The target is a lipocalin-like domain-containing protein from Marinoscillum, possibly a single domain of it.

Target sequence: MKPTSILIPFILLLISSCSQYDCCVLIDDERSLVGKWQVFEYGYSPGGGYIVEQVPDSPVQILEFKAGGVFSSNYTGLKDFNTYRVLVDSATDGYILSLAEVRTGRKSKETAEYSLVGEGDHLKLYYRYCIEGCHIGIKPLR

Starting minibinder: SPLEYFREKIEYYEREIRYYEEQLRRVPPGSREARFYRERLRYARNDLANARGFYELRLRKAAAAQ

All structures and binding effects here are computed predictions, not laboratory measurements.

As a result of Ala34→Gly, Asp47→Asn and Leu57→Phe, all in the binder's second helix, predicted affinity increases. Phe57 keeps leucine's contacts with target Val39, Tyr42, Val55 and Tyr75 and reaches Gln61, plausibly filling this largely hydrophobic patch better. Asn47 rests against target Tyr127 where aspartate formed hydrogen bonds, and position 34 stays off the interface. Binder Arg42 also gains a salt bridge to target Glu113. No change can be credited alone, and the variant becomes the working design.

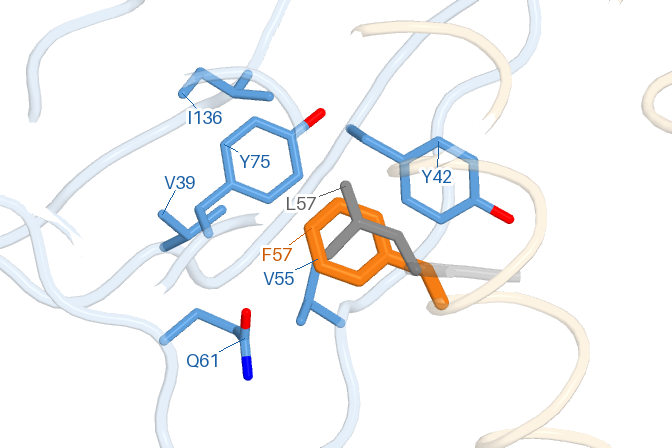
Leu57→Phe among target Val39, Tyr42, Val55, Gln61 and Tyr75, with the old side chain gray, the new one orange and target residues blue. Dashes in these pictures mark polar contacts in a single prediction; the text follows the consensus of the predictions, so the two can differ.

Against the working design, Pro2→Val, Phe6→Met, Asn47→Val and Arg58→Glu put the variant at a large disadvantage in predicted binding. It has no reliable pose, so explanations rest on the old contacts. Methionine removes the first-helix ring lying against target Tyr42 and Tyr44, valine removes a polar group beside target Tyr127, and glutamate may be repelled by target Glu53.

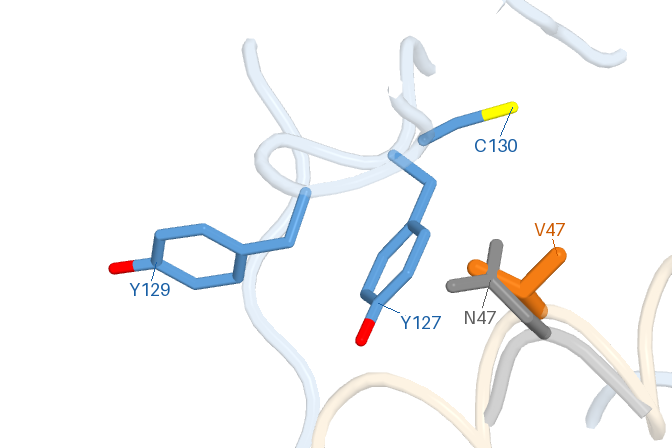
Asn47→Val near target Tyr127, Tyr129 and Cys130, overlaid on the earlier pose.

Following Phe6→His, Tyr13→Phe, Ala49→Phe and Phe54→Asp, modelled binding is greatly reduced, and the binder cannot be placed with confidence. Its Phe54 normally sits against target Tyr42, Tyr44, Cys134 and Ile136, a nonpolar surface where burying a carboxylate would be costly. The new ring at 49 may also crowd target Gly77. Binder Tyr13 has no steady contact to lose.

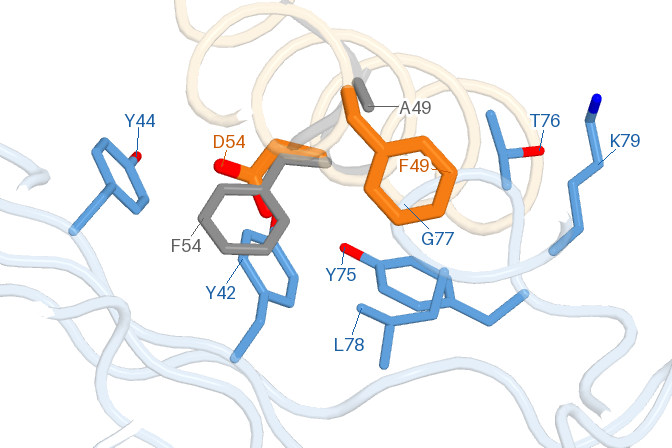
Phe54→Asp and Ala49→Phe near target Tyr42, Tyr44 and Gly77, overlaid on the earlier pose.

Phe6→Val, Glu56→Leu and Arg60→Asp render the binder far less potent in the prediction, with no dependable pose. Valine offers less surface to target Tyr42 and Tyr44, leucine cannot reproduce glutamate's hydrogen bond to target Thr76, and aspartate lacks the long chain that arginine lays along target Pro56 and Pro59. Any of these could contribute.

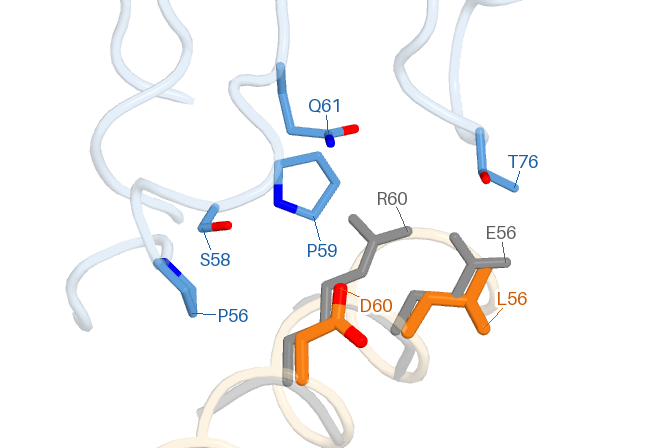
Arg60→Asp and Glu56→Leu near target Pro56, Pro59 and Thr76, overlaid on the earlier pose.

With Phe6→Leu, Ala49→Arg, Asn50→Arg and Phe54→Leu, predicted affinity falls sharply and no trustworthy complex emerges. Both leucines are hydrophobic but lack the flat faces presented to target Tyr42 and Tyr44. The bulky arginines replace an alanine beside target Gly77 and an asparagine hydrogen-bonded to target Tyr114, so crowding is another possible cause.

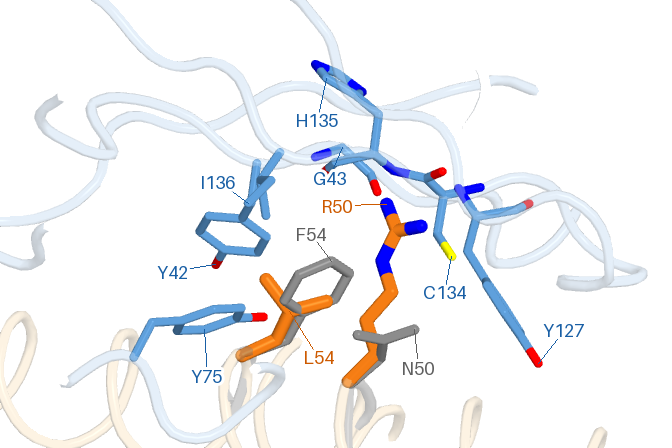
Phe54→Leu and Asn50→Arg near target Tyr42, Tyr127 and Ile136, overlaid on the earlier pose.

Comparing Asn46→Gln, Asn50→Asp and Arg58→Met with the working design, computed binding strongly favors the working design. The variant's placement is uncertain. Binder Asn46 hydrogen-bonds to target Tyr127 and the Thr111 backbone, and the longer glutamine may not fit there. Aspartate adds a charge near target Tyr114, while methionine removes one near target Glu53.

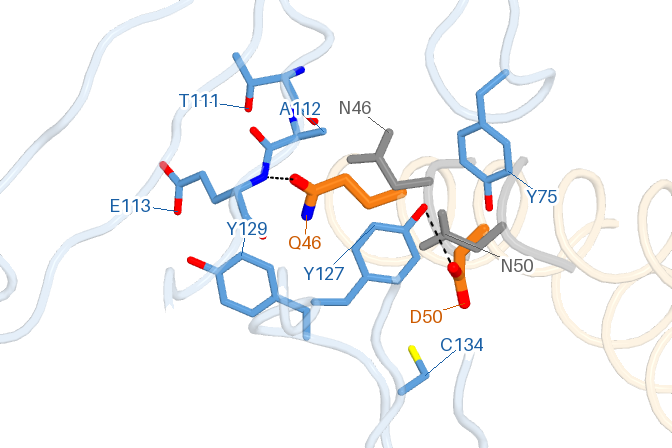
Asn46→Gln and Asn50→Asp near target Thr111, Ala112 and Tyr127.

After Arg42→Asn, Ala49→Ser, Gly53→Asn and Lys61→Ile, predicted binding is much weaker. Binder Asn42 keeps a hydrogen bond to the target's Thr111 backbone and touches Glu110, but arginine's bond to the Thr111 side chain and salt bridge to Glu113 are gone. Binder Ser49 only grazes the target, and binder Glu56 loses target Thr76. New contacts from binder Asn53 to target Tyr75, and from binder Ile61 to target Glu53 and Pro56, apparently do not make up for the lost polar interactions.

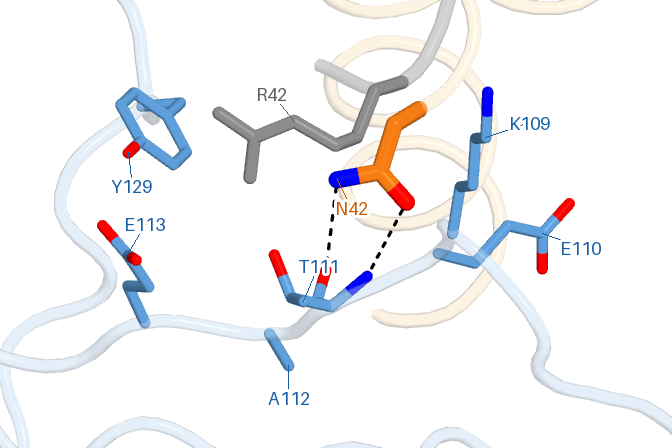
Arg42→Asn beside target Glu110, Thr111 and Glu113.

Lys9→Gln, Gly53→Ser, Phe57→Ala and Arg58→His leave the binder far less potent in the model, without a credible pose. Alanine would vacate most of the space the ring occupies among target Val39, Tyr42, Val55, Gln61 and Tyr75. That is the likeliest cause, since the other replaced residues touch the target lightly at most.

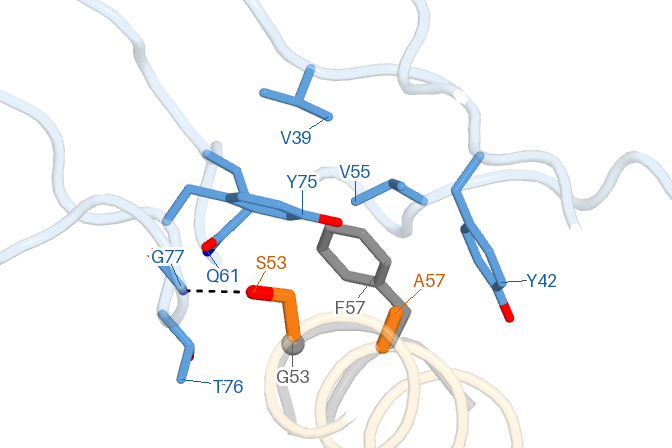
Phe57→Ala and Gly53→Ser near target Val39, Tyr42, Val55 and Tyr75.

As a result of Tyr5→Leu, Arg58→Met and Arg60→Asn, expected affinity drops steeply, and the binding pose is unresolved. In the first helix, binder Tyr5 lies against target Tyr44 and Pro46 while hydrogen-bonding to Glu132 and the Ser45 backbone. Leucine has neither its ring nor its hydroxyl. Both arginine changes also remove positive charge, and asparagine may fall short of target Pro56 and Pro59.

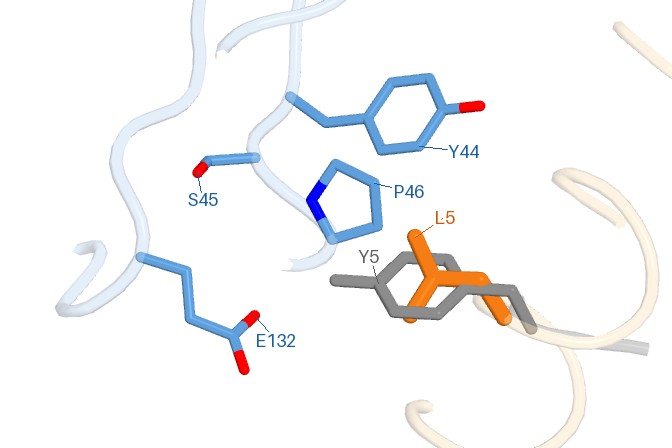
Tyr5→Leu beside target Tyr44, Ser45, Pro46 and Glu132, overlaid on the earlier pose.

Between the variant carrying Tyr5→Glu, Asn47→Ile, Arg52→Val and Phe57→Val and the working design, predicted binding favors the working design by a wide margin. No firm pose results. Glutamate trades an aromatic contact for a negative charge near target Glu132, and valine at 57 is probably too short for the patch around target Val39 and Tyr75. Isoleucine removes the amide beside target Tyr127, whereas binder Arg52 had only brushed target Thr76.

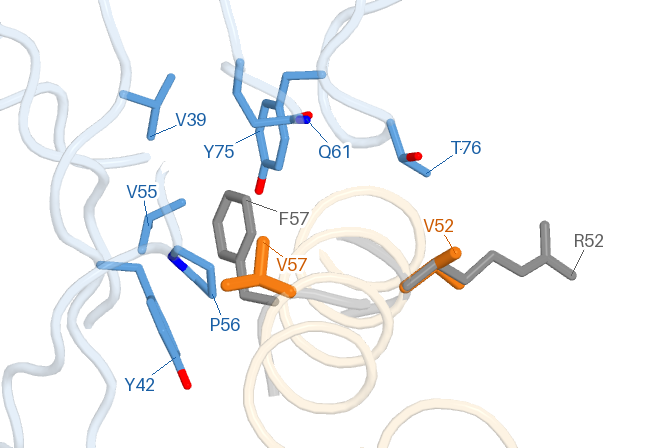
Phe57→Val and Arg52→Val near target Val39, Tyr42, Tyr75 and Thr76, overlaid on the earlier pose.

Following Lys9→Arg, Asn50→Arg and Phe54→Leu, computed binding is severely reduced, with no convincing placement. The changes at 50 and 54 recur here with binder Phe6 intact, and the change at 9 is conservative and off the interface. This points to the bulk added near target Tyr114, the ring removed from target Tyr42 and Tyr44, or both.

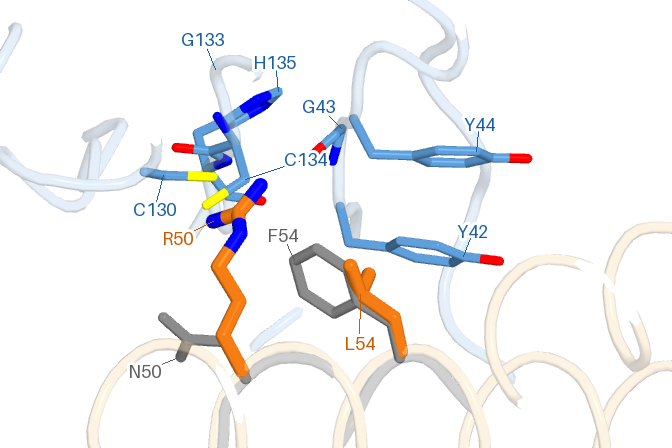
Phe54→Leu and Asn50→Arg near target Tyr42, Tyr44 and Cys134, overlaid on the earlier pose.

Arg45→Lys, Asn47→Gly and Glu56→Val render the binder much less potent in the prediction. Lysine preserves the salt bridge to target Glu110. Glycine, however, hardly reaches target Tyr127, and valine gives up the hydrogen bond to target Thr76, keeping only a glancing contact. These losses seem the likelier causes, and both new residues are also poorer helix formers.

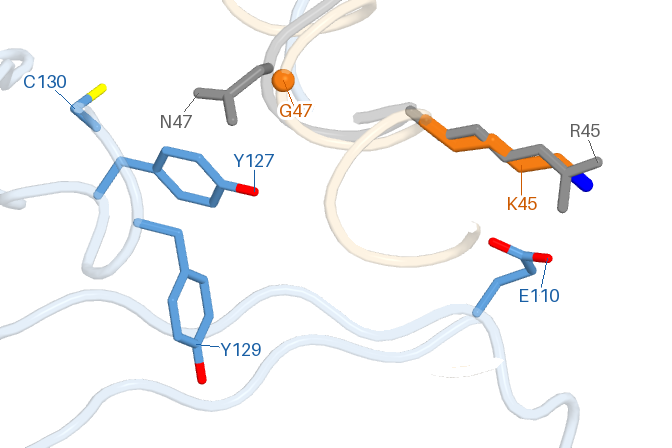
Asn47→Gly and Arg45→Lys near target Glu110, Tyr127 and Tyr129.

With Arg40→Gln, Asn46→Gly, Gly53→Ala and Ala62→Glu, predicted affinity rises. Binder Ala53 settles against target Tyr75 and Thr76, which glycine only skimmed. Binder Gly46 gives up asparagine's hydrogen bonds to target Thr111 and Tyr127, but the backbone of binder Tyr43 now bonds to that tyrosine, and binder Phe57 gains target Pro56. Removing the side chain may let the helix seat differently, though no change is tested alone. Positions 40 and 62 make no steady contact. All four changes carry forward into the working design.

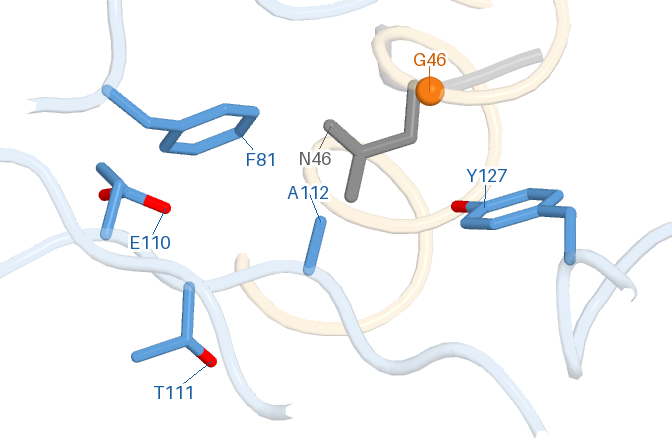
Asn46→Gly near target Thr111, Ala112 and Tyr127.

Set against this new working design, Phe6→Leu, Ala53→Phe and Phe54→Leu put the variant far behind in modelled binding, with no reliable pose. The leucines again remove the rings facing target Tyr42 and Tyr44. Phenylalanine at 53 may be too large where a methyl group already meets target Tyr75 and Thr76.

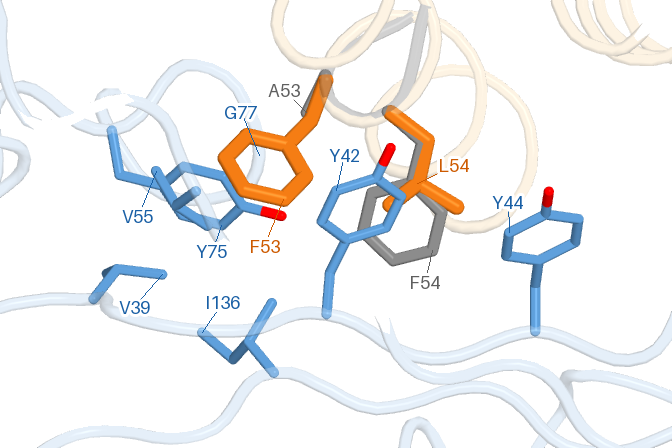
Phe54→Leu and Ala53→Phe near target Tyr42, Tyr44 and Tyr75, overlaid on the earlier pose.

After Gly46→Ser, Phe54→Ile and Phe57→Tyr, predicted binding is greatly weakened and the complex is poorly defined. Branched isoleucine may match target Tyr42, Tyr44 and Ile136 less well than a flat ring. Tyrosine keeps the ring at 57 but adds a hydroxyl that may be hard to accommodate near target Val55 and Pro56. Serine adds a small side chain beside target Tyr127, with unclear effect.

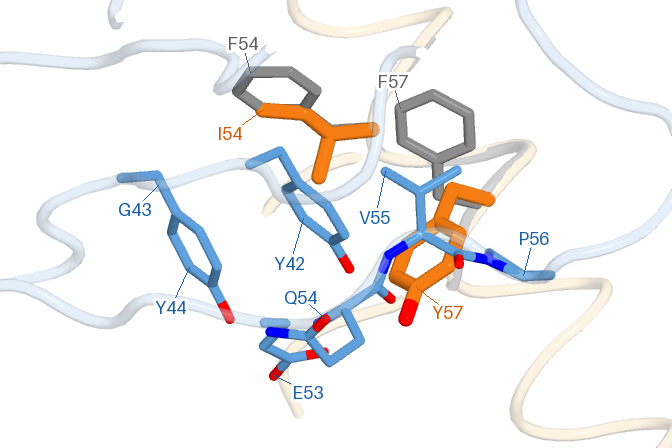
Phe57→Tyr and Phe54→Ile near target Tyr42, Tyr44, Val55 and Pro56, overlaid on the earlier pose.

Phe6→Arg, Asn47→Ser, Arg58→Ala and Arg60→Tyr make the binder far less potent in the model, leaving its position in doubt. In the working design, Asn47 hydrogen-bonds to the target's Tyr129 backbone and Arg58 forms a salt bridge with target Glu53. Serine may be too short for the former, and alanine cannot make the latter. The variant also brings a charge to target Tyr42 and Tyr44 and a rigid ring to target Pro56 and Pro59.

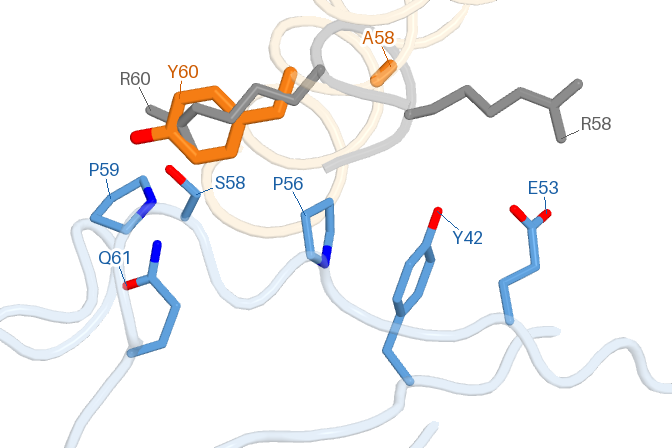
Arg60→Tyr and Arg58→Ala near target Glu53, Pro56 and Pro59.

As a result of Pro2→Ala, Phe6→Tyr and Arg58→Ile, predicted affinity decreases sharply. Binder Tyr6 keeps target Tyr44, reaches Pro46 and hydrogen-bonds to the Ser45 backbone, but leaves Tyr42. Binder Ala2 meets target Pro46, and binder Ile58 exchanges the salt bridge with target Glu53 for contact with Tyr44. Meanwhile, binder Tyr5 loses target Tyr44 and binder Ala53 loses target Thr76. The new contacts seem to come at the cost of the earlier fit.

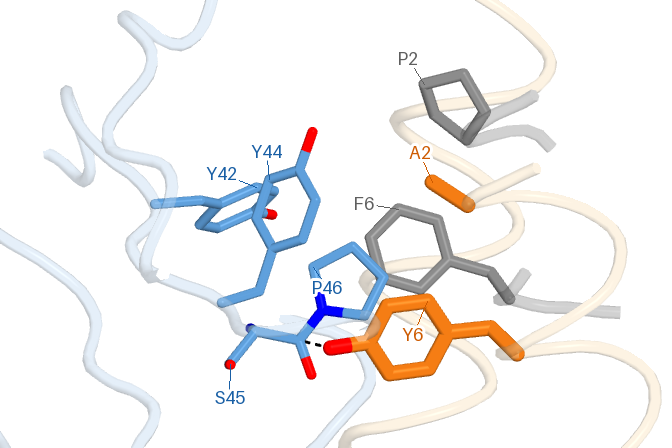
Phe6→Tyr and Pro2→Ala near target Tyr42, Tyr44, Ser45 and Pro46.

The best design overall is the working design carrying Ala34→Gly, Arg40→Gln, Asn46→Gly, Asp47→Asn, Gly53→Ala, Leu57→Phe and Ala62→Glu. It is predicted to bind far better than the starting design, and its interface is modelled with confidence.

Final sequence: SPLEYFREKIEYYEREIRYYEEQLRRVPPGSREGRFYREQLRYARGNLANARAFYEFRLRKEAAAQ

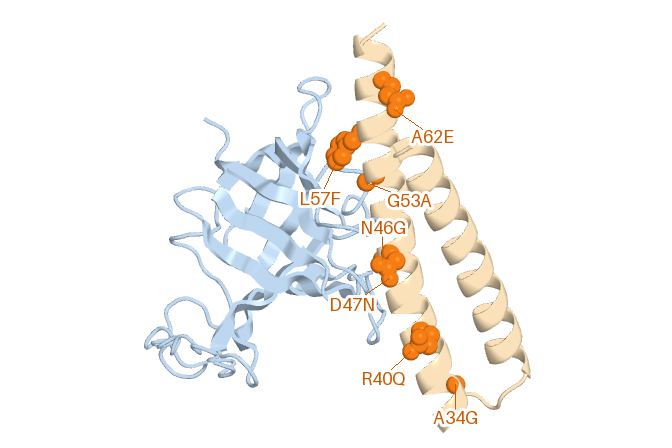
The whole final complex, with the target pale blue, the binder pale orange and side chains that differ from the start as orange spheres.

For this target, the predictions favor an aromatic core contributed by both binder helices, although the grouped changes make each position's role an inference. Binder Tyr5 covers target Tyr44 and Pro46, binder Phe6 and Phe54 meet target Tyr42 and Tyr44, and binder Phe57 sits among target Tyr42, Val55, Pro56, Gln61 and Tyr75. Small residues are favored at binder positions 46 (glycine) and 53 (alanine).

Around that core, the predictions favor polar side chains with enough reach. Binder Arg42 pairs with target Thr111 and Glu113, binder Asn47 with target Tyr127 and Tyr129, and binder Glu56 with target Thr76. Binder Arg58 and Lys61 form salt bridges to target Glu53, while binder Tyr43 lies against target Tyr129 and binder Arg60 along target Pro56 and Pro59. The predictions argue against shrinking or charging the core rings, adding hydroxyls at binder positions 6 and 57, placing bulky residues at 49, 50 or 53, and giving up the surrounding salt bridges for nonpolar contacts.